# Tuning a nanobody against a bacterial HNH endonuclease

The target is a bacterial HNH endonuclease: MTRKRISDDVQARVLTRSRRRCCICYGLNRDTSIKQGQIAHIDQDSANAAEDNLVFLCMPCHDKYDSTTRQSKNFTAAEIRHFREELDQALTSAFSQPVAFGDVLSQPRQSSANHYIRIGGGVSSAELTIHTLPNGDVRVVGEALWGTDREYGPNIGTLDFLATPDGGVVRYENHLLGKEKPYRAVLRIVENGLVFEEEGFNGYFGMNVTFGGEYARAT

The binder starts as this nanobody: EVQVVESGGGLVQPGGSLRLSCAASGFTSLVIARLIAWYRQAPGNQHERVAIITQMGLTIYPDSVKGRFTISRDNAKNTGYLQMNSLKSEDTAVYYCARKVHYLGEDEDYIYWGQGTQVTVSS

Modelled complex:
């Protein structure tokens, strides 16, 4: 059986359709975080590069699903297709915008994103963008650096996750396989900033990289 | 295997412009954060970092090139760029692209270097 290369356009569509979320992690645990992973063939035939046969999976799920041994195979192709459909519907709902025929709905565009920059830092920095989505959820996108004065550049960390806010509180948890404790974050949003609390970041970001601290709202 | 390849160097007169490219391939799916940096080294000098662009688009430049150099990226092509304007003789150097990445579960970030491209500014 000859492996067929997946074209760049097809790869891009699979990755953007999934927004790099793992459908197994979502289907089992409602995990909406961006993952590092690979595109898998649903029918496990690497000669079949059709887009409908492709799915993005996080690395642990990808390794489990790509196994051909009976002892390690945990999911059927039909289960993966159901998980992919569930994730697709959730992402479509979270990112949809209303449209009214004949008139464009008036939407406060500036209320759809708020930017935050961590106070202080020296050789360390962090910033967050919080997008309010049409269904009332938020998407939190973050980047943190440590060692901006280092000769070979800073160490790096990123966040990109969906959450349902509860009274100005945004919670996130991600349990990496092989780690004893999850990464957890609690963001407490106030009028002109936020407070970011975190724990469980061993190996999750680059060394010494943190998001925790007080943030000021940027304009 | 990760590969990083620069291109676009050459000879230019003072006041001229060049655009360097940094194509990369071969990263595994375990890369969860990354940045692109450009360094330069003239004979007898230490390496100087001339630009960084982060995953969210933050750019950092030293005073020696600020306002003249612009780093950018094209994520679809996995390619970074360095636009160099108003070039001076002191910009003559070998320019190196670096891809710094964080792998899931590792303590240290990794740097992958290109082979370098010569930029010469002379009249």
């Amino acid at each position: 059986m000859t492996r067929k290369r997946i074209s760049d356009d097809v790869q891009a569509r699979v990755l953007t359709r999934s927004r790099r979320r793992c459908c197994i992690c979502y289907g089992l645990n409602r995990d909406t975080s961006i993952k590092q992973g690979q595109i898998a063939h649903i029918d496990q035939d690497s000669a079949n590069a059709a887009e409908d046969n492709l799915v993005f999976l996080c690395m642990p799920c990808h390794d489990k699903y790509d196994s051909t041994t009976r002892q390690s195979k945990n999911f059927t192709a039909a289960e993966i297709r159901h998980f992919r459909e569930e994730l697709d519907q959730a992402l479509t709902s979270a990112f949809s915008q209303p449209v009214a025929f004949g008139d464009v709905l008036s939407q406060p565009r500036q209320s759809s994103a708020n930017h935050y920059i961590r106070i202080g830092g020296g050789v360390s920095s962090a910033e967050l963008t919080i997008h309010t989505l049409p269904n009332g959820d938020v998407r939190v996108v973050g980047e943190a650096l440590w060692g901006t004065d280092r000769e070979y550049g800073p160490n790096i960390g990123t966040l990109d996750f969906l959450a349902t806010p509860d009274g100005g509180v945004v919670r996130y948890e991600n349990h990496l396989l092989g780690k004893e404790k999850p990464y957890r974050a609690v963001l407490r949003i106030v009028e002109n900033g936020l407070v970011f609390e975190e724990e469980g970041f061993n190996g999750y970001f680059g060394m010494n990289v943190t998001f925790g601290g007080e943030y000021a709202r940027a304009t | 295997e990760v590969q990083v390849v620069e291109s676009g160097g050459g000879l230019v007169q003072p006041g001229g412009s060049l655009r360097l490219s940094c194509a990369a391939s071969g990263f595994t799916s375990l890369v969860i954060a990354r940045l692109i940096a450009w360094y330069r080294q003239a004979p007898g000098n230490q390496h100087e970092r001339v630009a960084i662009i982060t995953q969210m688009g933050l750019t950092i430049y030293p005073d020696s090139v600020k306002g003249r150099f612009t780093i950018s990226r094209d994520n679809a092509k996995n390619t970074g760029y360095l636009q160099m304007n108003s070039l001076k003789s002191e910009d003559t150097a070998v320019y190196y692209c670096a891809r710094k990445v964080h792998y899931l579960g590792e303590d240290e970030d990794y740097i992958y270097w290109g082979q370098g491209t010569q930029v010469t500014v002379s009249s």

All structures and outcomes here are computed predictions, and none has been tested by experiment.

## CDR2 and the base of CDR3

L58I in the binder is expected to leave affinity for the target about the same. In CDR2, L58 only grazes target E127, E143 and L145. The isoleucine settles against target E127, while binder E108 loses touch with target M207. A conservative swap at the rim seems to matter little, and the starting sequence remains the working design.

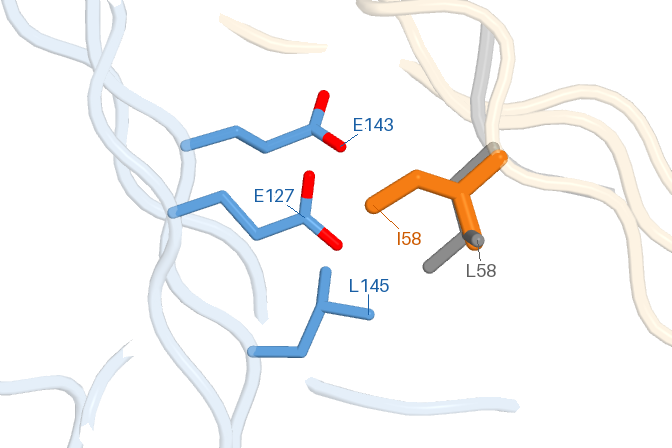
Binder L58I, with the old side chain in gray, the new one in orange, and target E127, E143 and L145 in blue. Each close-up shows one of several predicted models, with close polar atoms joined by dashes; the text goes by what most predictions agree on, which may be fewer bonds.

The predicted effect of K100E with E108T, both in CDR3, is detrimental to affinity. Binder K100 hydrogen-bonds to target N155 and the backbone of Y152, G153 and P154, while binder E108 rests on target M207. With target R150 near the lysine, reversing the charge looks attractive, but glutamate cannot donate hydrogen bonds to backbone carbonyls. That explanation is tentative, since the edits come together and the mutant cannot be placed reliably. Neither is kept.

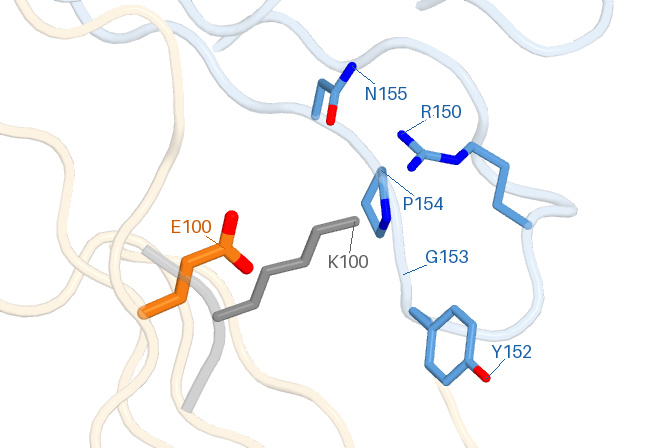
Binder K100E beside target R150 and Y152 through N155.

Binding-wise, the S29N and K100Q mutant is predicted to be essentially unchanged. Binder position 29, in CDR1, skims target Q36, G37, Q38 and M59 with either residue. Binder Q100 gives up part of the lysine's network but still lies against target G153 and bonds to the P154 backbone. A long, neutral donor may therefore suffice here. The working design stays as it is.

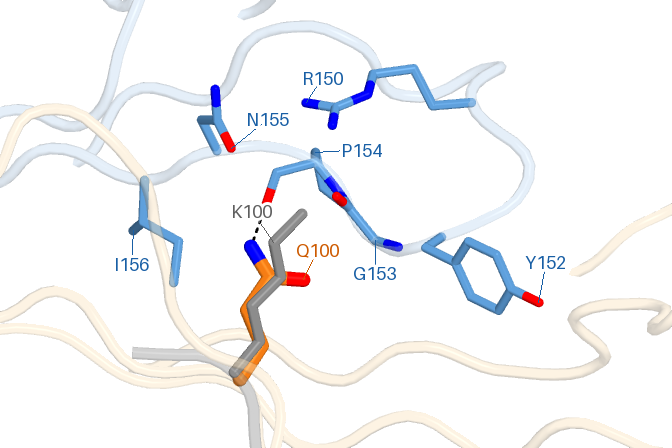
Binder K100Q with target R150 and Y152 through I156.

I52P in the binder's CDR2 is expected to lower affinity. I52 makes only glancing contact with target G153 and P154, and the mutant has no dependable pose, so the contacts explain little. Proline removes a backbone NH and may distort the strand leading into CDR2. The isoleucine stays.

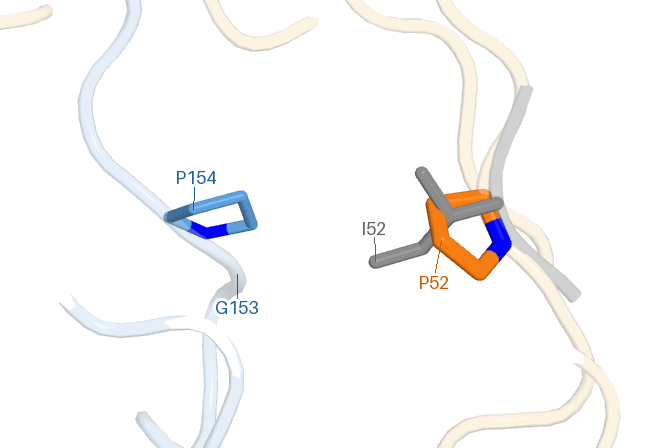
Binder I52P, laid onto the earlier design's pose, near target G153 and P154.

## CDR1 and the surfaces around target Y204 and E143

No real effect on affinity is expected from binder S29I. The serine's light touch on the target disappears, as does the packing of binder L30 on target M59 and binder I32 on target Q36. Shedding these so cheaply suggests that this patch contributes little. The edit is not carried forward.

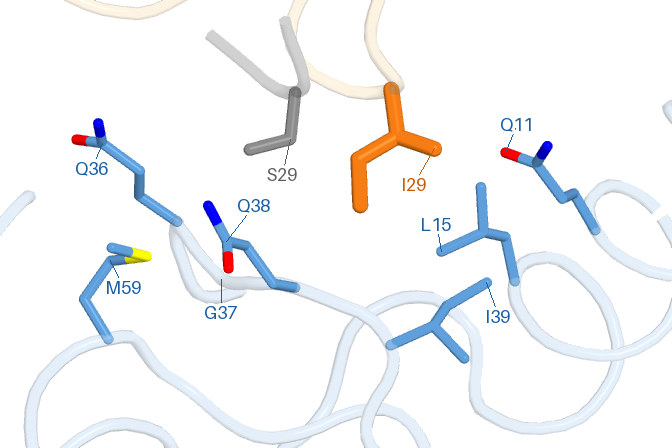
Binder S29I and the target surface around Q36, G37, Q38 and M59.

In predicted binding, the T54K and H102E mutant is severely impaired. Binder T54 hydrogen-bonds to target E143 and sits against L145. Binder H102 lies along target Y204, F205 and G206, bonding to the backbone of G203 and F205. Lysine could pair with the target's glutamate but may be too long, while a carboxylate probably suits the aromatic, carbonyl-lined loop poorly. With no trustworthy pose, either edit could be responsible, and both are dropped.

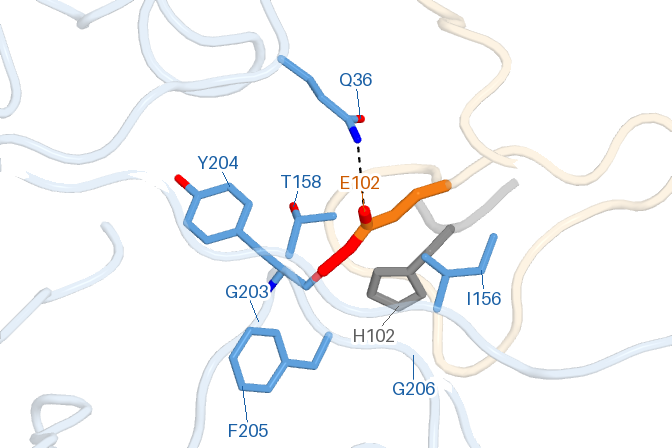
Binder H102E with target I156, T158 and the G203 to G206 loop.

Together, I32T and D107E in the binder are expected to raise affinity. The smaller, more polar T32 stays against target Y204 and lets go of target Q36. Binder E107 does what the aspartate does, leaning on target M207 and bonding to it main chain to main chain. These contacts do not explain the gain, nor can either edit claim it alone. Both enter the working design.

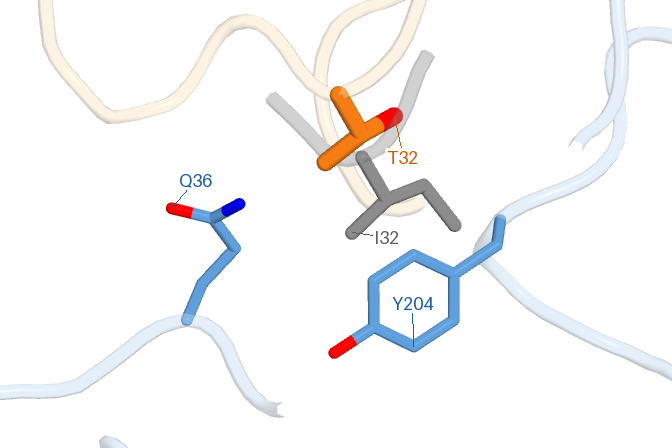
Binder I32T with target Q36 and Y204.

The modelled effect of binder A33L with L58N on affinity is strongly detrimental. N58 gains hydrogen bonds to target E127 and E143, but L33 loses the alanine's seat on target I156. Binder R34 and T54 now touch that isoleucine, R34 bonds to the target's Y204 backbone, and binder T32 slips off Y204. Binder Y39 and K100 also lose contacts with target G153. I suspect that leucine is too bulky and displaces its neighbours, though the pairing leaves this open. Neither edit is kept.

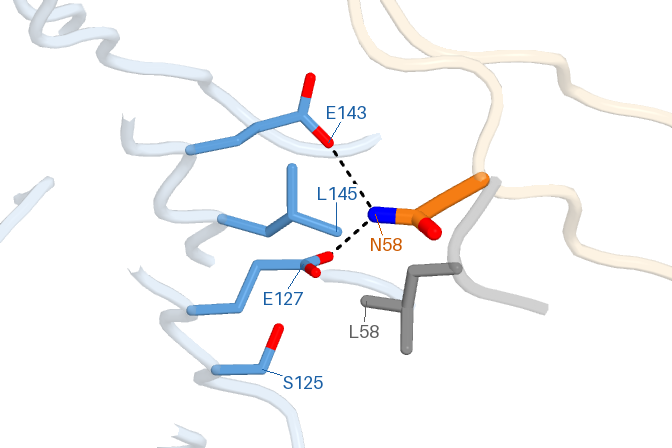
Binder L58N among target S125, E127, E143 and L145.

## CDR3 along target Y152 to I156 and G203 to M207

Binding-wise, the D109Y mutant is predicted to be improved. Binder D109 touches target N155 and hydrogen-bonds to the I156 backbone. Tyrosine preserves both interactions, adds packing against target I156 and G206, and bonds to the G206 backbone. Nearby, binder T32 gains a bond to the target's Y204 backbone, binder H102 trades target G203 for G206, and binder K100 loosens slightly. The ring probably helps by bridging neighbouring stretches of the target. Y109 joins the working design.

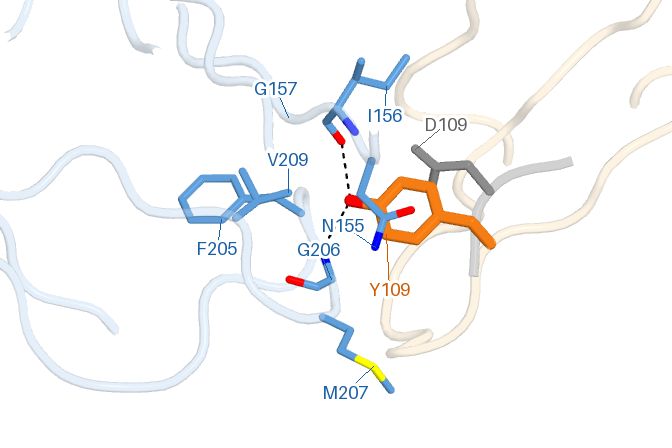
Binder D109Y with target N155, I156, F205, G206 and M207.

S29N with H102D in the binder is expected to lower affinity sharply. S29 hardly reaches the target, whereas H102 rests on target Y204 and F205 and bonds to the G206 backbone. The mutant's placement is uncertain, but earlier changes at position 29 are tolerated, so suspicion falls on H102D. As with glutamate, an acid is probably a poor substitute for the ring. The working design is retained.

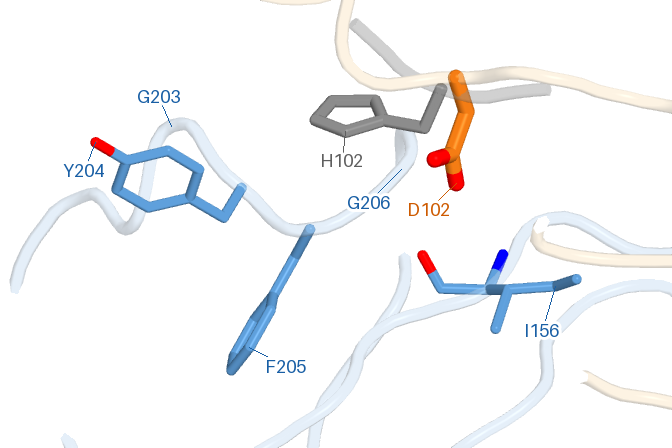
Binder H102D beside target I156 and G203 through G206.

For binder K100F, the computed effect on affinity is strongly detrimental. Phenylalanine lies against target Y152 and G153 and removes the like-charge pairing with target R150, but forfeits the lysine's hydrogen bonds to target G153, P154 and N155. Binder H47 also leaves target E151, and binder T32 loses its bond to target Y204. New backbone contacts from binder R49 and H102 apparently cannot compensate. Given the tolerance for glutamine, this site seems to need a donor more than a ring. K100 stays.

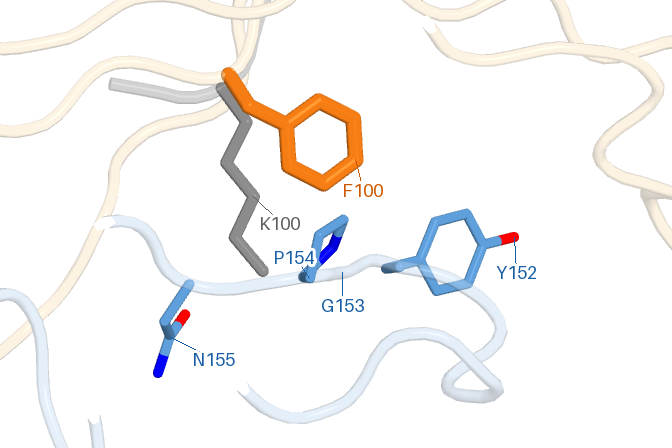
Binder K100F with target Y152, G153, P154 and N155.

As for binding, the L35M and K100S mutant is predicted to be badly impaired. Binder L35 covers target P154 and I156, beside the backbone that binder K100 engages. Serine can donate a hydrogen bond but is probably too short to reach, and flexible methionine may fit less snugly than leucine. No reliable pose emerges, and the effects cannot be separated. Both edits are set aside.

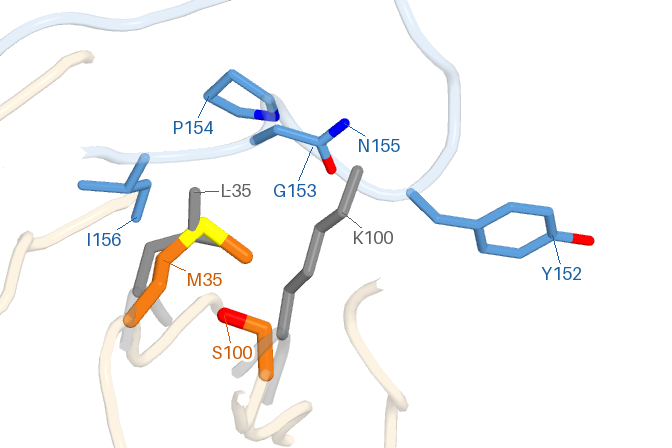
Binder L35M and K100S along target Y152 through I156.

L30G with Y109D in the binder is expected to lower affinity. Position 30 is marginal to the interface with either residue. Restoring D109 removes the packing on target I156 and G206 and the bond to G206, and the neighbouring hydrogen bonds revert to their earlier pattern. This mirrors D109Y, so losing the ring is the likely cause, although glycine's flexibility could contribute. The working design keeps L30 and Y109.

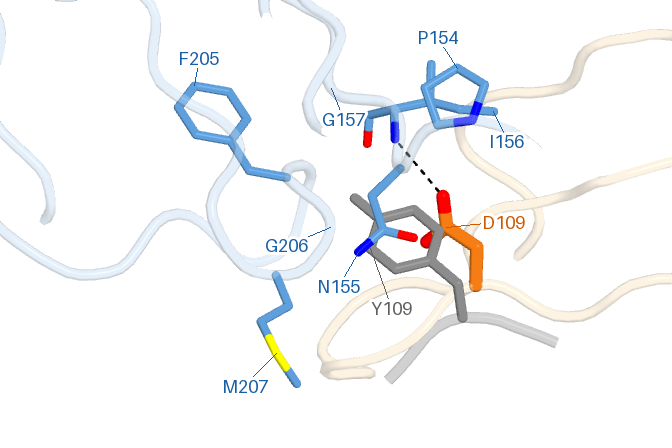
Binder Y109D with target N155, I156, F205, G206 and M207.

## CDR2 and the strand around target V141

The predicted effect of binder M56Y with Y110I on affinity is beneficial. M56 lies over target V141, G142 and E143. Tyrosine keeps the V141 and E143 contacts, extends to target V99, F101 and T158, and adds a main-chain hydrogen bond with F101. Binder L58 now meets target G102, and the bonds from binder R49 and K100 rearrange. Position 110 has no persistent target contact before or after, so Y56 is the more plausible source, though it is never tested alone. Both edits are carried forward.

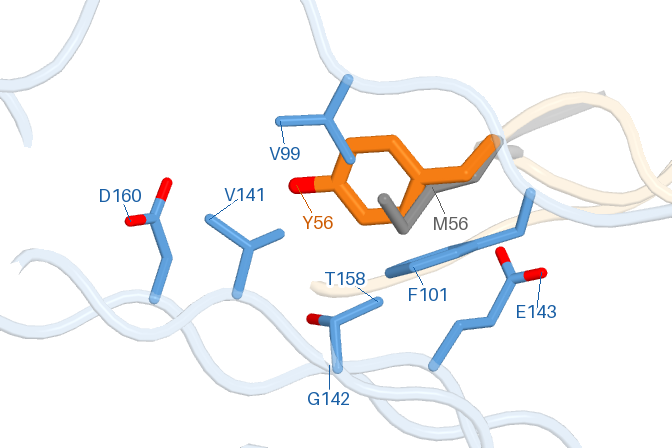
Binder M56Y, with the old binder laid onto the new pose, near target V99, F101, V141, E143 and T158.

## The interface as a whole

The best design carries I32T, M56Y, D107E, D109Y and Y110I. Its interface is modelled with confidence, and it is predicted to bind far better than the starting nanobody.

Its sequence is: EVQVVESGGGLVQPGGSLRLSCAASGFTSLVTARLIAWYRQAPGNQHERVAIITQYGLTIYPDSVKGRFTISRDNAKNTGYLQMNSLKSEDTAVYYCARKVHYLGEEEYIIYWGQGTQVTVSS

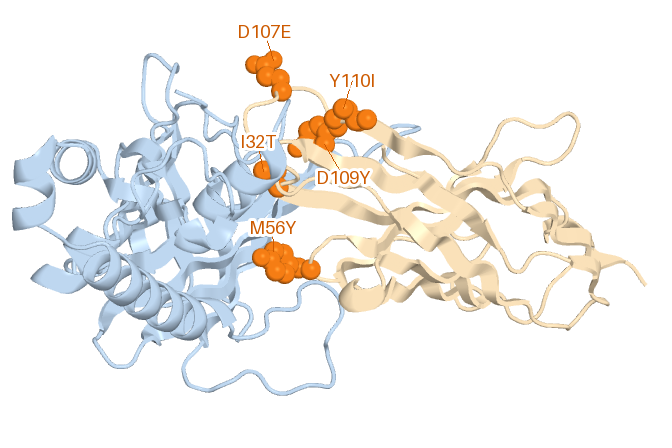
The final complex, with the target pale blue, the binder pale orange and side chains that differ from the start as orange spheres.

The predictions favor a binder that hydrogen-bonds to the target's exposed loop backbone while covering the hydrophobic surface beside it. In CDR3, that means tyrosine at 109 to span target I156 and G206, probably histidine at 102 against target Y204 and F205, and a long donor, lysine or glutamine, at 100. In CDR2, they favor an aromatic at 56 reaching target V99 and F101, with compact T54 retained against target E143.

Binder A33 and L35 supply close hydrophobic packing on target I156. The framework also takes part, with binder Y39 and W113 against target Y152 and binder R49 bonding to the same loop's backbone, though none of these framework residues is varied.

The models argue against proline at binder position 52 and phenylalanine at 100. Less directly, through paired edits, they disfavor acids at 100 or 102, a short residue at 100, and extra bulk at 33 or 54. Position 29 appears forgiving, and its target partners shift to D9 in the final model, so I would not build a design around it.